# Designing a minibinder for a Chloroflexota PD-(D/E)XK nuclease family protein

The target is a PD-(D/E)XK nuclease family protein from a Chloroflexota bacterium.

Target sequence: MVNLRSGGPYIWATWLPRLLSGESSCEWAGWFKARHDGGSWVKRPSDFDQTQWLLNHTALLNEQRREWEGRGYEVFTEGQNSFNLRGKTAVLAGKPDLVARRGDEVVVIDAKTGKPGPAHAIQVAIYQYALPRALKRYRGLTLAGQVAYQDHQVEVPVQTVDKAFVQNVGQLITRLAAEIPARQVPSLDECRYCEITSADCPVRVEGSSVEEGVTEDF

Starting binder: QSDAERIFDSLSEEEKEKLKKFFKYGDDDEFYEFLEKKGLLKFGISFEEFIAFILKKFFGIDIDNQ

Predicted starting complex, target first:
């Protein structure tokens, strides 16, 4: 039996970027996870090599930490940056990879081992918004951001976090926290990497597509 | 002993199996959430250290070997 979260809607920041970029459309999946206790429903086994990803991600994170420390920054990592930002309808949770600080210069860095994509900068921008509001360490500061890939970096300037961005994030959070969700969006593209099984999403699409080019759209 | 070993040894066998399944098939954020709810990441151990321990313990992977 799937149980509601006892503390109310709880949303990880990592669930928002692909919905905000338009790379994903199924807000129902985000709603289901936001409203239901993660231990109360069965997750679909992934073909994704989580162990290899963690190895590669940790290596990049440590490289980034050493580089920023070598430039004279104090660096805070993962759990040190963990936050719960309480809003009217939900808690927004996050665990930013790195935050580098030198005086008033503060940069949040997210390490990505895969191919670049528009959602990556959005994730960093969410952290730039949330950190000064959620953690006393960053209160009153304006954070720059960076996506760190294995061979280059992409800057996420302060101006990315403008009024429209904050409004879009807030509206999405409100929809994911709602009692009544958006409709499910069943398709191979949406369901291929969705962790919710047919036990909780009966309209889930499985298997190969007969349409050309549909199966390779990432 | 390491803080990671002490935390791991404090888990029931059921909790160890759940931890292994979360690590292998779970969302990284939800794994962190599970550890936090159990009070397993109180001041004194980093999430990174615990991940390195789990990789070695369950999967034989030494994260320090590049």

Every structure and every effect on binding described here comes from computation, with no experiment behind it.

## The binder's central loop and helices 3 and 4

The first candidate is D27S+E48F, in the binder's central loop and helix 4. The starting design has no reliable placement on the target, so neither old residue has assignable contacts. One would expect this variant to bind more weakly than the parent sequence. It cannot be placed reliably either, leaving no contacts to explain the drop, and the pair is discarded.

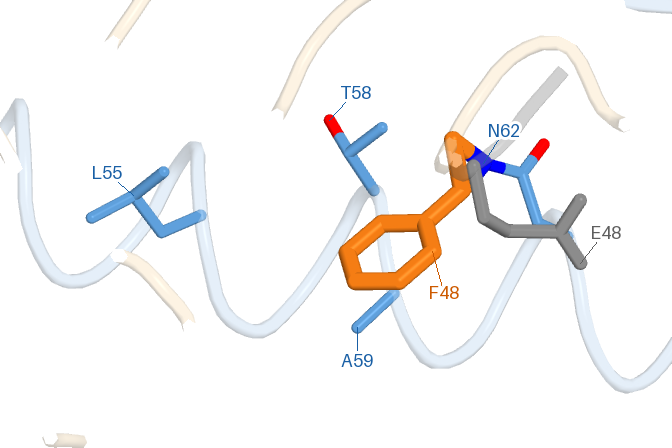
E48F with the old binder laid onto the new pose, showing the old side chain in gray, the new one in orange, and target L55, T58, A59 and N62 in blue. These views use one predicted model apiece and draw its polar contacts as dashes; the text goes by what most predictions agree on, which may be fewer bonds.

E30Q neutralizes an acid in helix 3, again with no known partners. What follows for predicted binding is impairment. The docking stays uncertain and offers no explanation, so E30 remains.

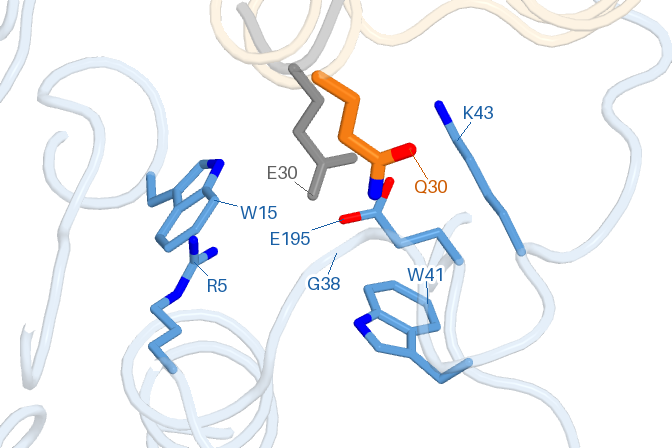
E30Q with target R5, W15, K43 and E195.

G26A+I51Q alters the central loop and helix 4 of the same unplaced binder. Computation places it above the parent sequence. A defined complex now appears, with the backbone of binder A26 hydrogen bonding to target Q50 and binder Q51 resting against target L54. Alanine may restrict a flexible loop, and glutamine may suit a partly exposed site, but neither can be credited alone. Both mutations are carried forward.

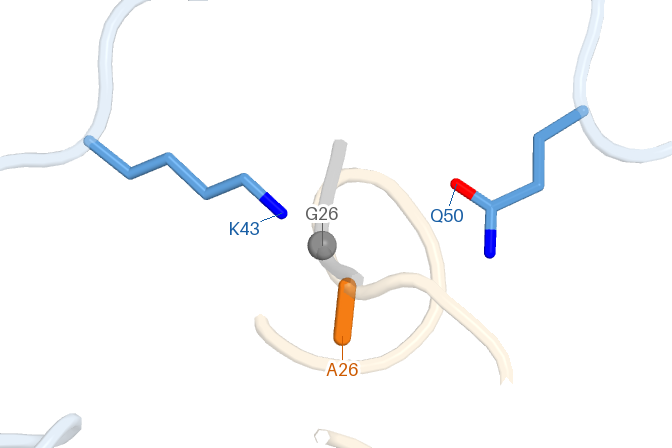
G26A with target K43 and Q50.

## Helix 3, helix 4 and the tail

E33L replaces a helix 3 glutamate that forms a salt bridge with target R5, lies against target Y10 and W12, and hydrogen bonds to W12. The mutation presumably makes the binder inferior to the parent sequence. The model no longer settles on a binding mode. Leucine could cover aromatic rings, but it supplies neither the charge nor the hydrogen bond, which suggests that these polar interactions matter. E33 stays.

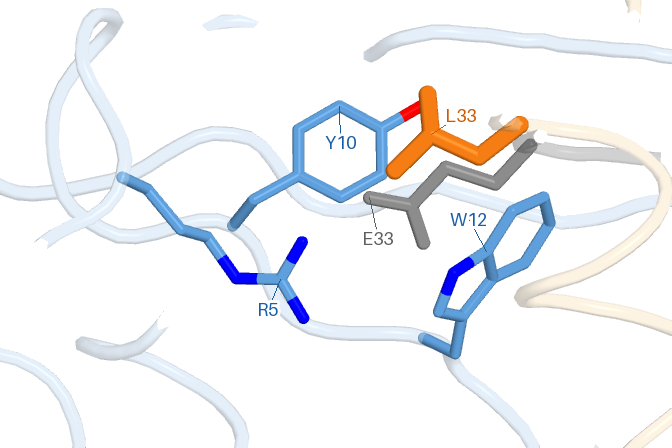
E33L with target R5, Y10 and W12.

N65T sits in the binder's C-terminal tail, where asparagine only grazes target T58 and N62. The computed verdict is affinity-neutral. Threonine just brushes N62, so there is probably little interaction to gain or lose, and the mutation is not adopted.

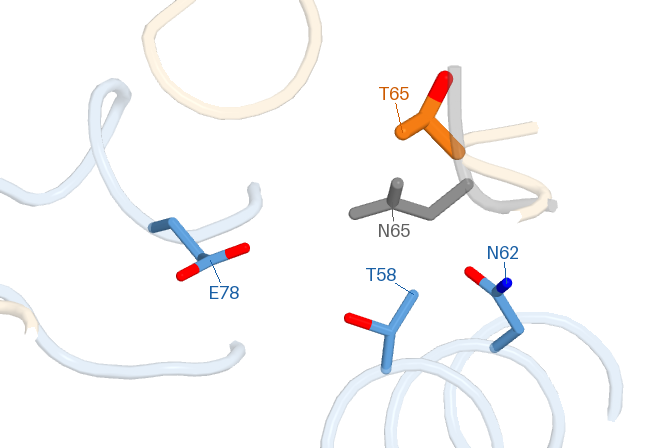
N65T with target T58, N62 and E78.

L55G removes a helix 4 side chain that nestles against target T51 and L54. This variant shows reduced binding in the prediction, and its position on the target becomes uncertain. Glycine gives up the hydrophobic contact and also tends to destabilize helices, so either effect could be responsible. The binder keeps L55.

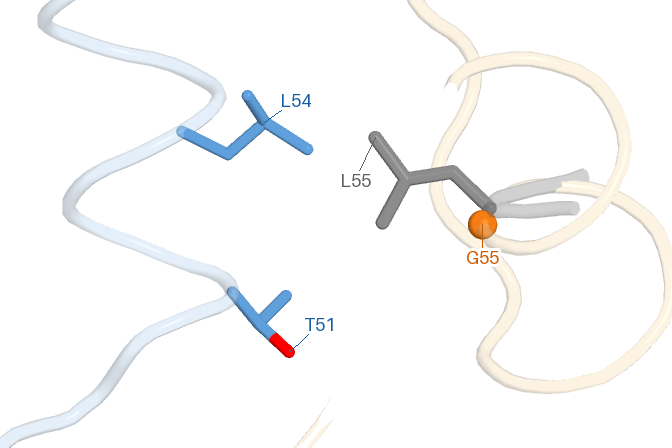
Binder L55G with target T51 and L54.

N65L changes the tail asparagine that skims target T58 and N62. One would expect it to bind about as tightly as the parent sequence. Leucine, like threonine, makes only a glancing contact with N62. With polar and hydrophobic side chains faring alike, the position appears too peripheral to matter much, and N65 is retained.

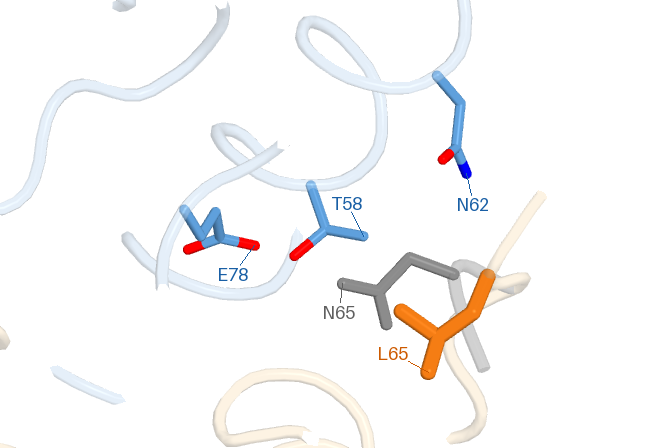
N65L with target T58, N62 and E78.

D28F, at the start of helix 3, replaces an aspartate that leans on target W53 and pairs with target K95, while sitting near the like charge of target E78. The modelled consequence is impaired binding, and no dependable complex emerges. Losing the salt bridge, or fitting a ring into an aspartate's space, probably costs more than any relief of repulsion returns. D28 stays.

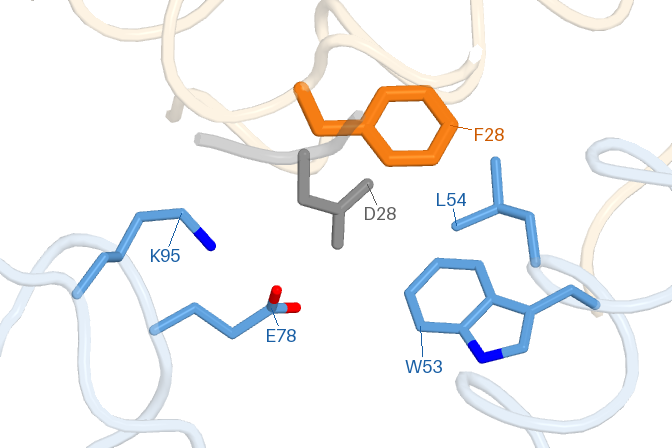
D28F with target W53, L54, E78 and K95.

## Around target E78, L54 and W12

E48Q changes a helix 4 glutamate that hydrogen bonds to target T77 and presses against target E78, acid beside acid. The calculation puts this candidate ahead of the parent sequence. Q48 still lies against E78 and now hydrogen bonds to it. Elsewhere, binder F22 gains contact with target G38 and K43, and binder A26 with K43. The likely reason is that the amide keeps glutamate's shape while replacing a repelling charge with a hydrogen bond donor. E48Q joins the parent sequence.

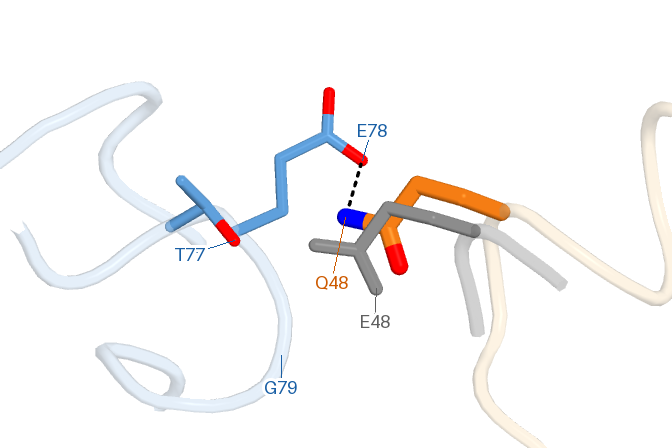
E48Q with target T77, E78 and G79.

L55F enlarges the binder leucine that meets target T51 and L54. As a binder, the variant is presumably inferior to the parent sequence. Phenylalanine reaches the same partners, but binder F22 loses target G38 and K43, and binder F23 loses target L54. The ring may nudge helix 2 out of place. Together with the glycine result, this points to a medium-sized hydrophobic side chain, so leucine remains.

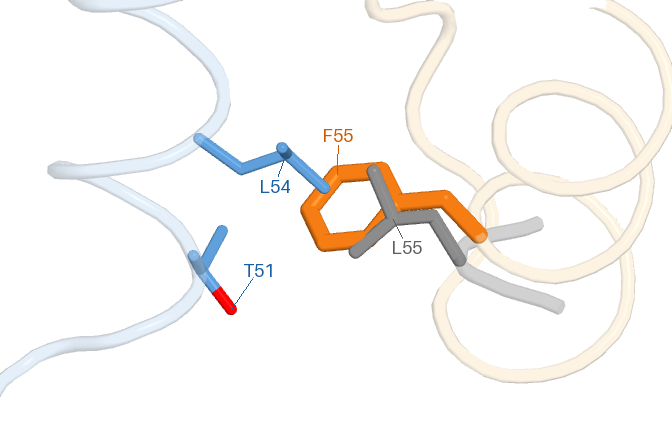
Binder L55F with target T51 and L54.

Y32R replaces a helix 3 tyrosine that fits against target W12, S82 and K95 and hydrogen bonds to S82. The prediction marks it as strongly affinity-reducing, and the binder has no trustworthy placement. Arginine gives up the aromatic ring and would bring positive charge close to K95, a plausible double penalty. Y32 is kept.

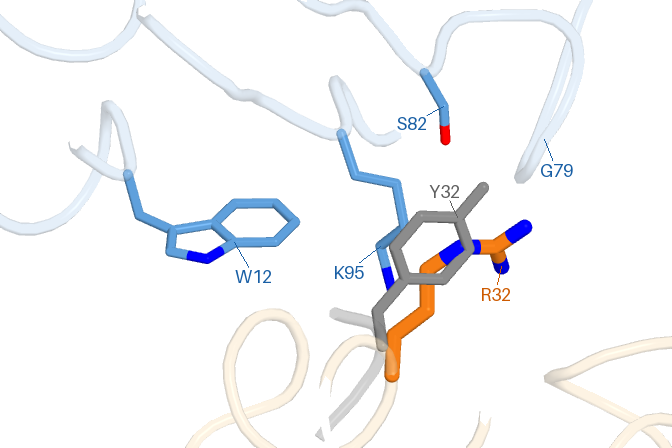
Y32R with target W12, G79, S82 and K95.

E33R reverses the charge of the glutamate that pairs with target R5 and engages target Y10 and W12. This variant shows greatly reduced binding in the model, again without a well-defined complex. Both replacements at this position remove the acid, and arginine would also repel R5, which may explain why it fares worse than leucine did. E33 stays.

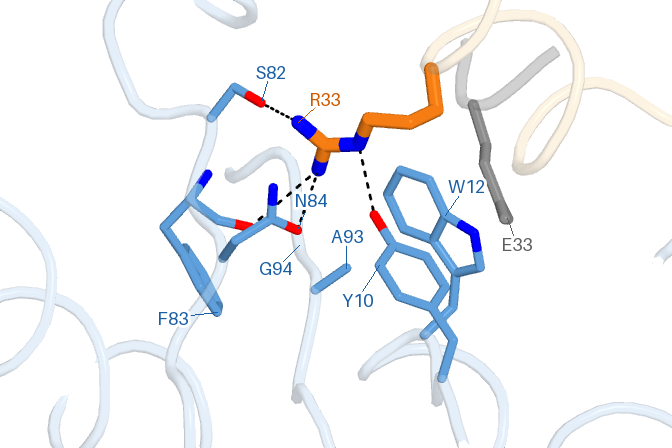
E33R with target Y10, W12, S82 and N84.

Q51M swaps the binder glutamine resting on target L54 for a less polar side chain of similar length. One would expect weaker binding than with the parent sequence. Methionine still touches L54, but binder D29 loses its salt bridge to target K95, while binder D28 is no longer close to target E78. A small shift of helix 3 may be to blame, though the local contact does not explain it. Q51 is retained.

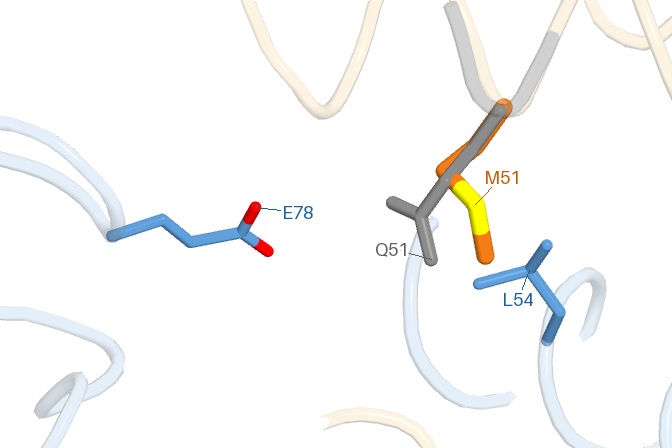
Q51M with target L54 and E78.

## Helix 2 and the target surface from K43 to T51

K24Q neutralizes a helix 2 lysine that has only a faint contact with target Q50. What follows is a large predicted enhancement of binding. Q24 is just as marginal, and the differences lie elsewhere: binder F23 now settles against target Q50 and T51, binder D27 hydrogen bonds to target W15, and binder E30 loses its salt bridge to target K43. Removing the charge may let this segment seat better, but that is an indirect inference. K24Q is carried forward.

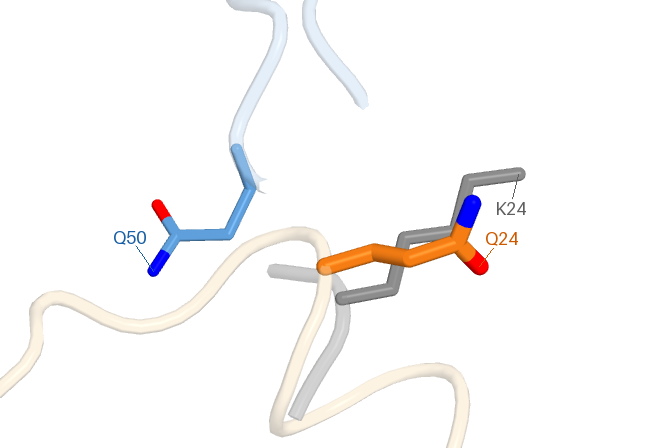
K24Q with target Q50.

Y25A+F53L trims a helix 2 tyrosine lying on target P45 and a helix 4 phenylalanine with no consistent target partner. The computation places it about level with the parent sequence. Binder A25 only skims target K43, R44 and E195, and binder L53 still has no regular contact. Binder E30 regains its salt bridge to K43 and binder Y32 reaches target G79, while binder K18 loses a hydrogen bond to the target G39 backbone and binder I61 leaves target T51. These changes may offset one another. The separate effects of the mutations are unknown, and neither is adopted.

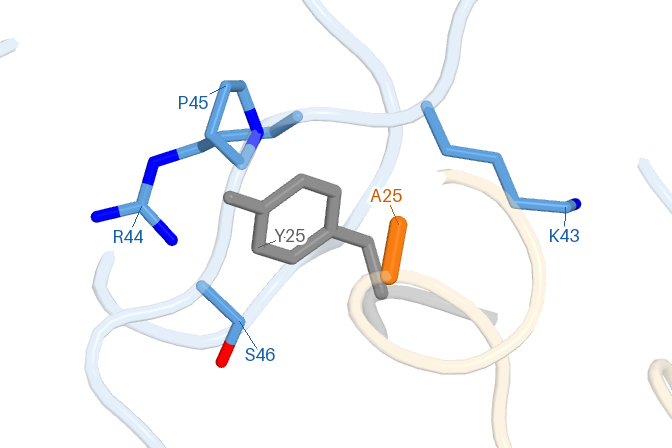
Y25A with target K43, R44, P45 and S46.

## The interface as a whole

The best design carries K24Q+G26A+E48Q+I51Q. Its predicted binding is far better than that of the start, and its interface is modelled with confidence.

Final binder: QSDAERIFDSLSEEEKEKLKKFFQYADDDEFYEFLEKKGLLKFGISFQEFQAFILKKFFGIDIDNQ

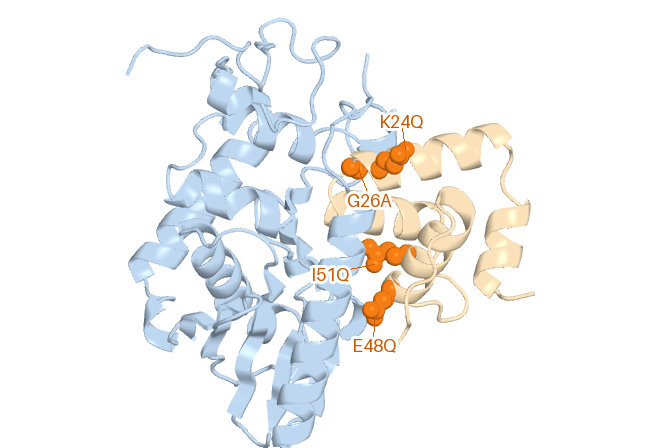
The final complex, with the target in pale blue, the binder in pale orange and side chains that differ from the start as orange spheres.

The predictions favor an acidic helix 3 with an aromatic residue set into it. Binder E33 pairs with target R5 and hydrogen bonds to W12, binder D28 and D29 pair with target K95, and binder Y32 lies against target W12, S82 and K95. Arginine at 32 or 33 brings the largest predicted losses, and hydrophobic replacements at 28 or 33 are also disfavored.

Beside this, the models favor hydrophobic cover for the target's T51, L54 and L55, supplied by binder F23, L55, F59, I61 and I63. Binder position 55 does better with leucine than with glycine or phenylalanine. Binder F22 and A26 extend the interface to target K43, although alanine at 26 is tested only together with glutamine at 51.

At the margins, the predictions prefer neutral glutamine: over lysine at binder position 24, over methionine at 51, and over glutamate at 48, where an acid would face target E78. The Q48 hydrogen bond is not among the final model's contacts, so avoiding that repulsion may matter more than the bond itself. Tail position 65 makes little computed difference with the residues tried, and the side chains to preserve first are Y32, E33, D28 and L55.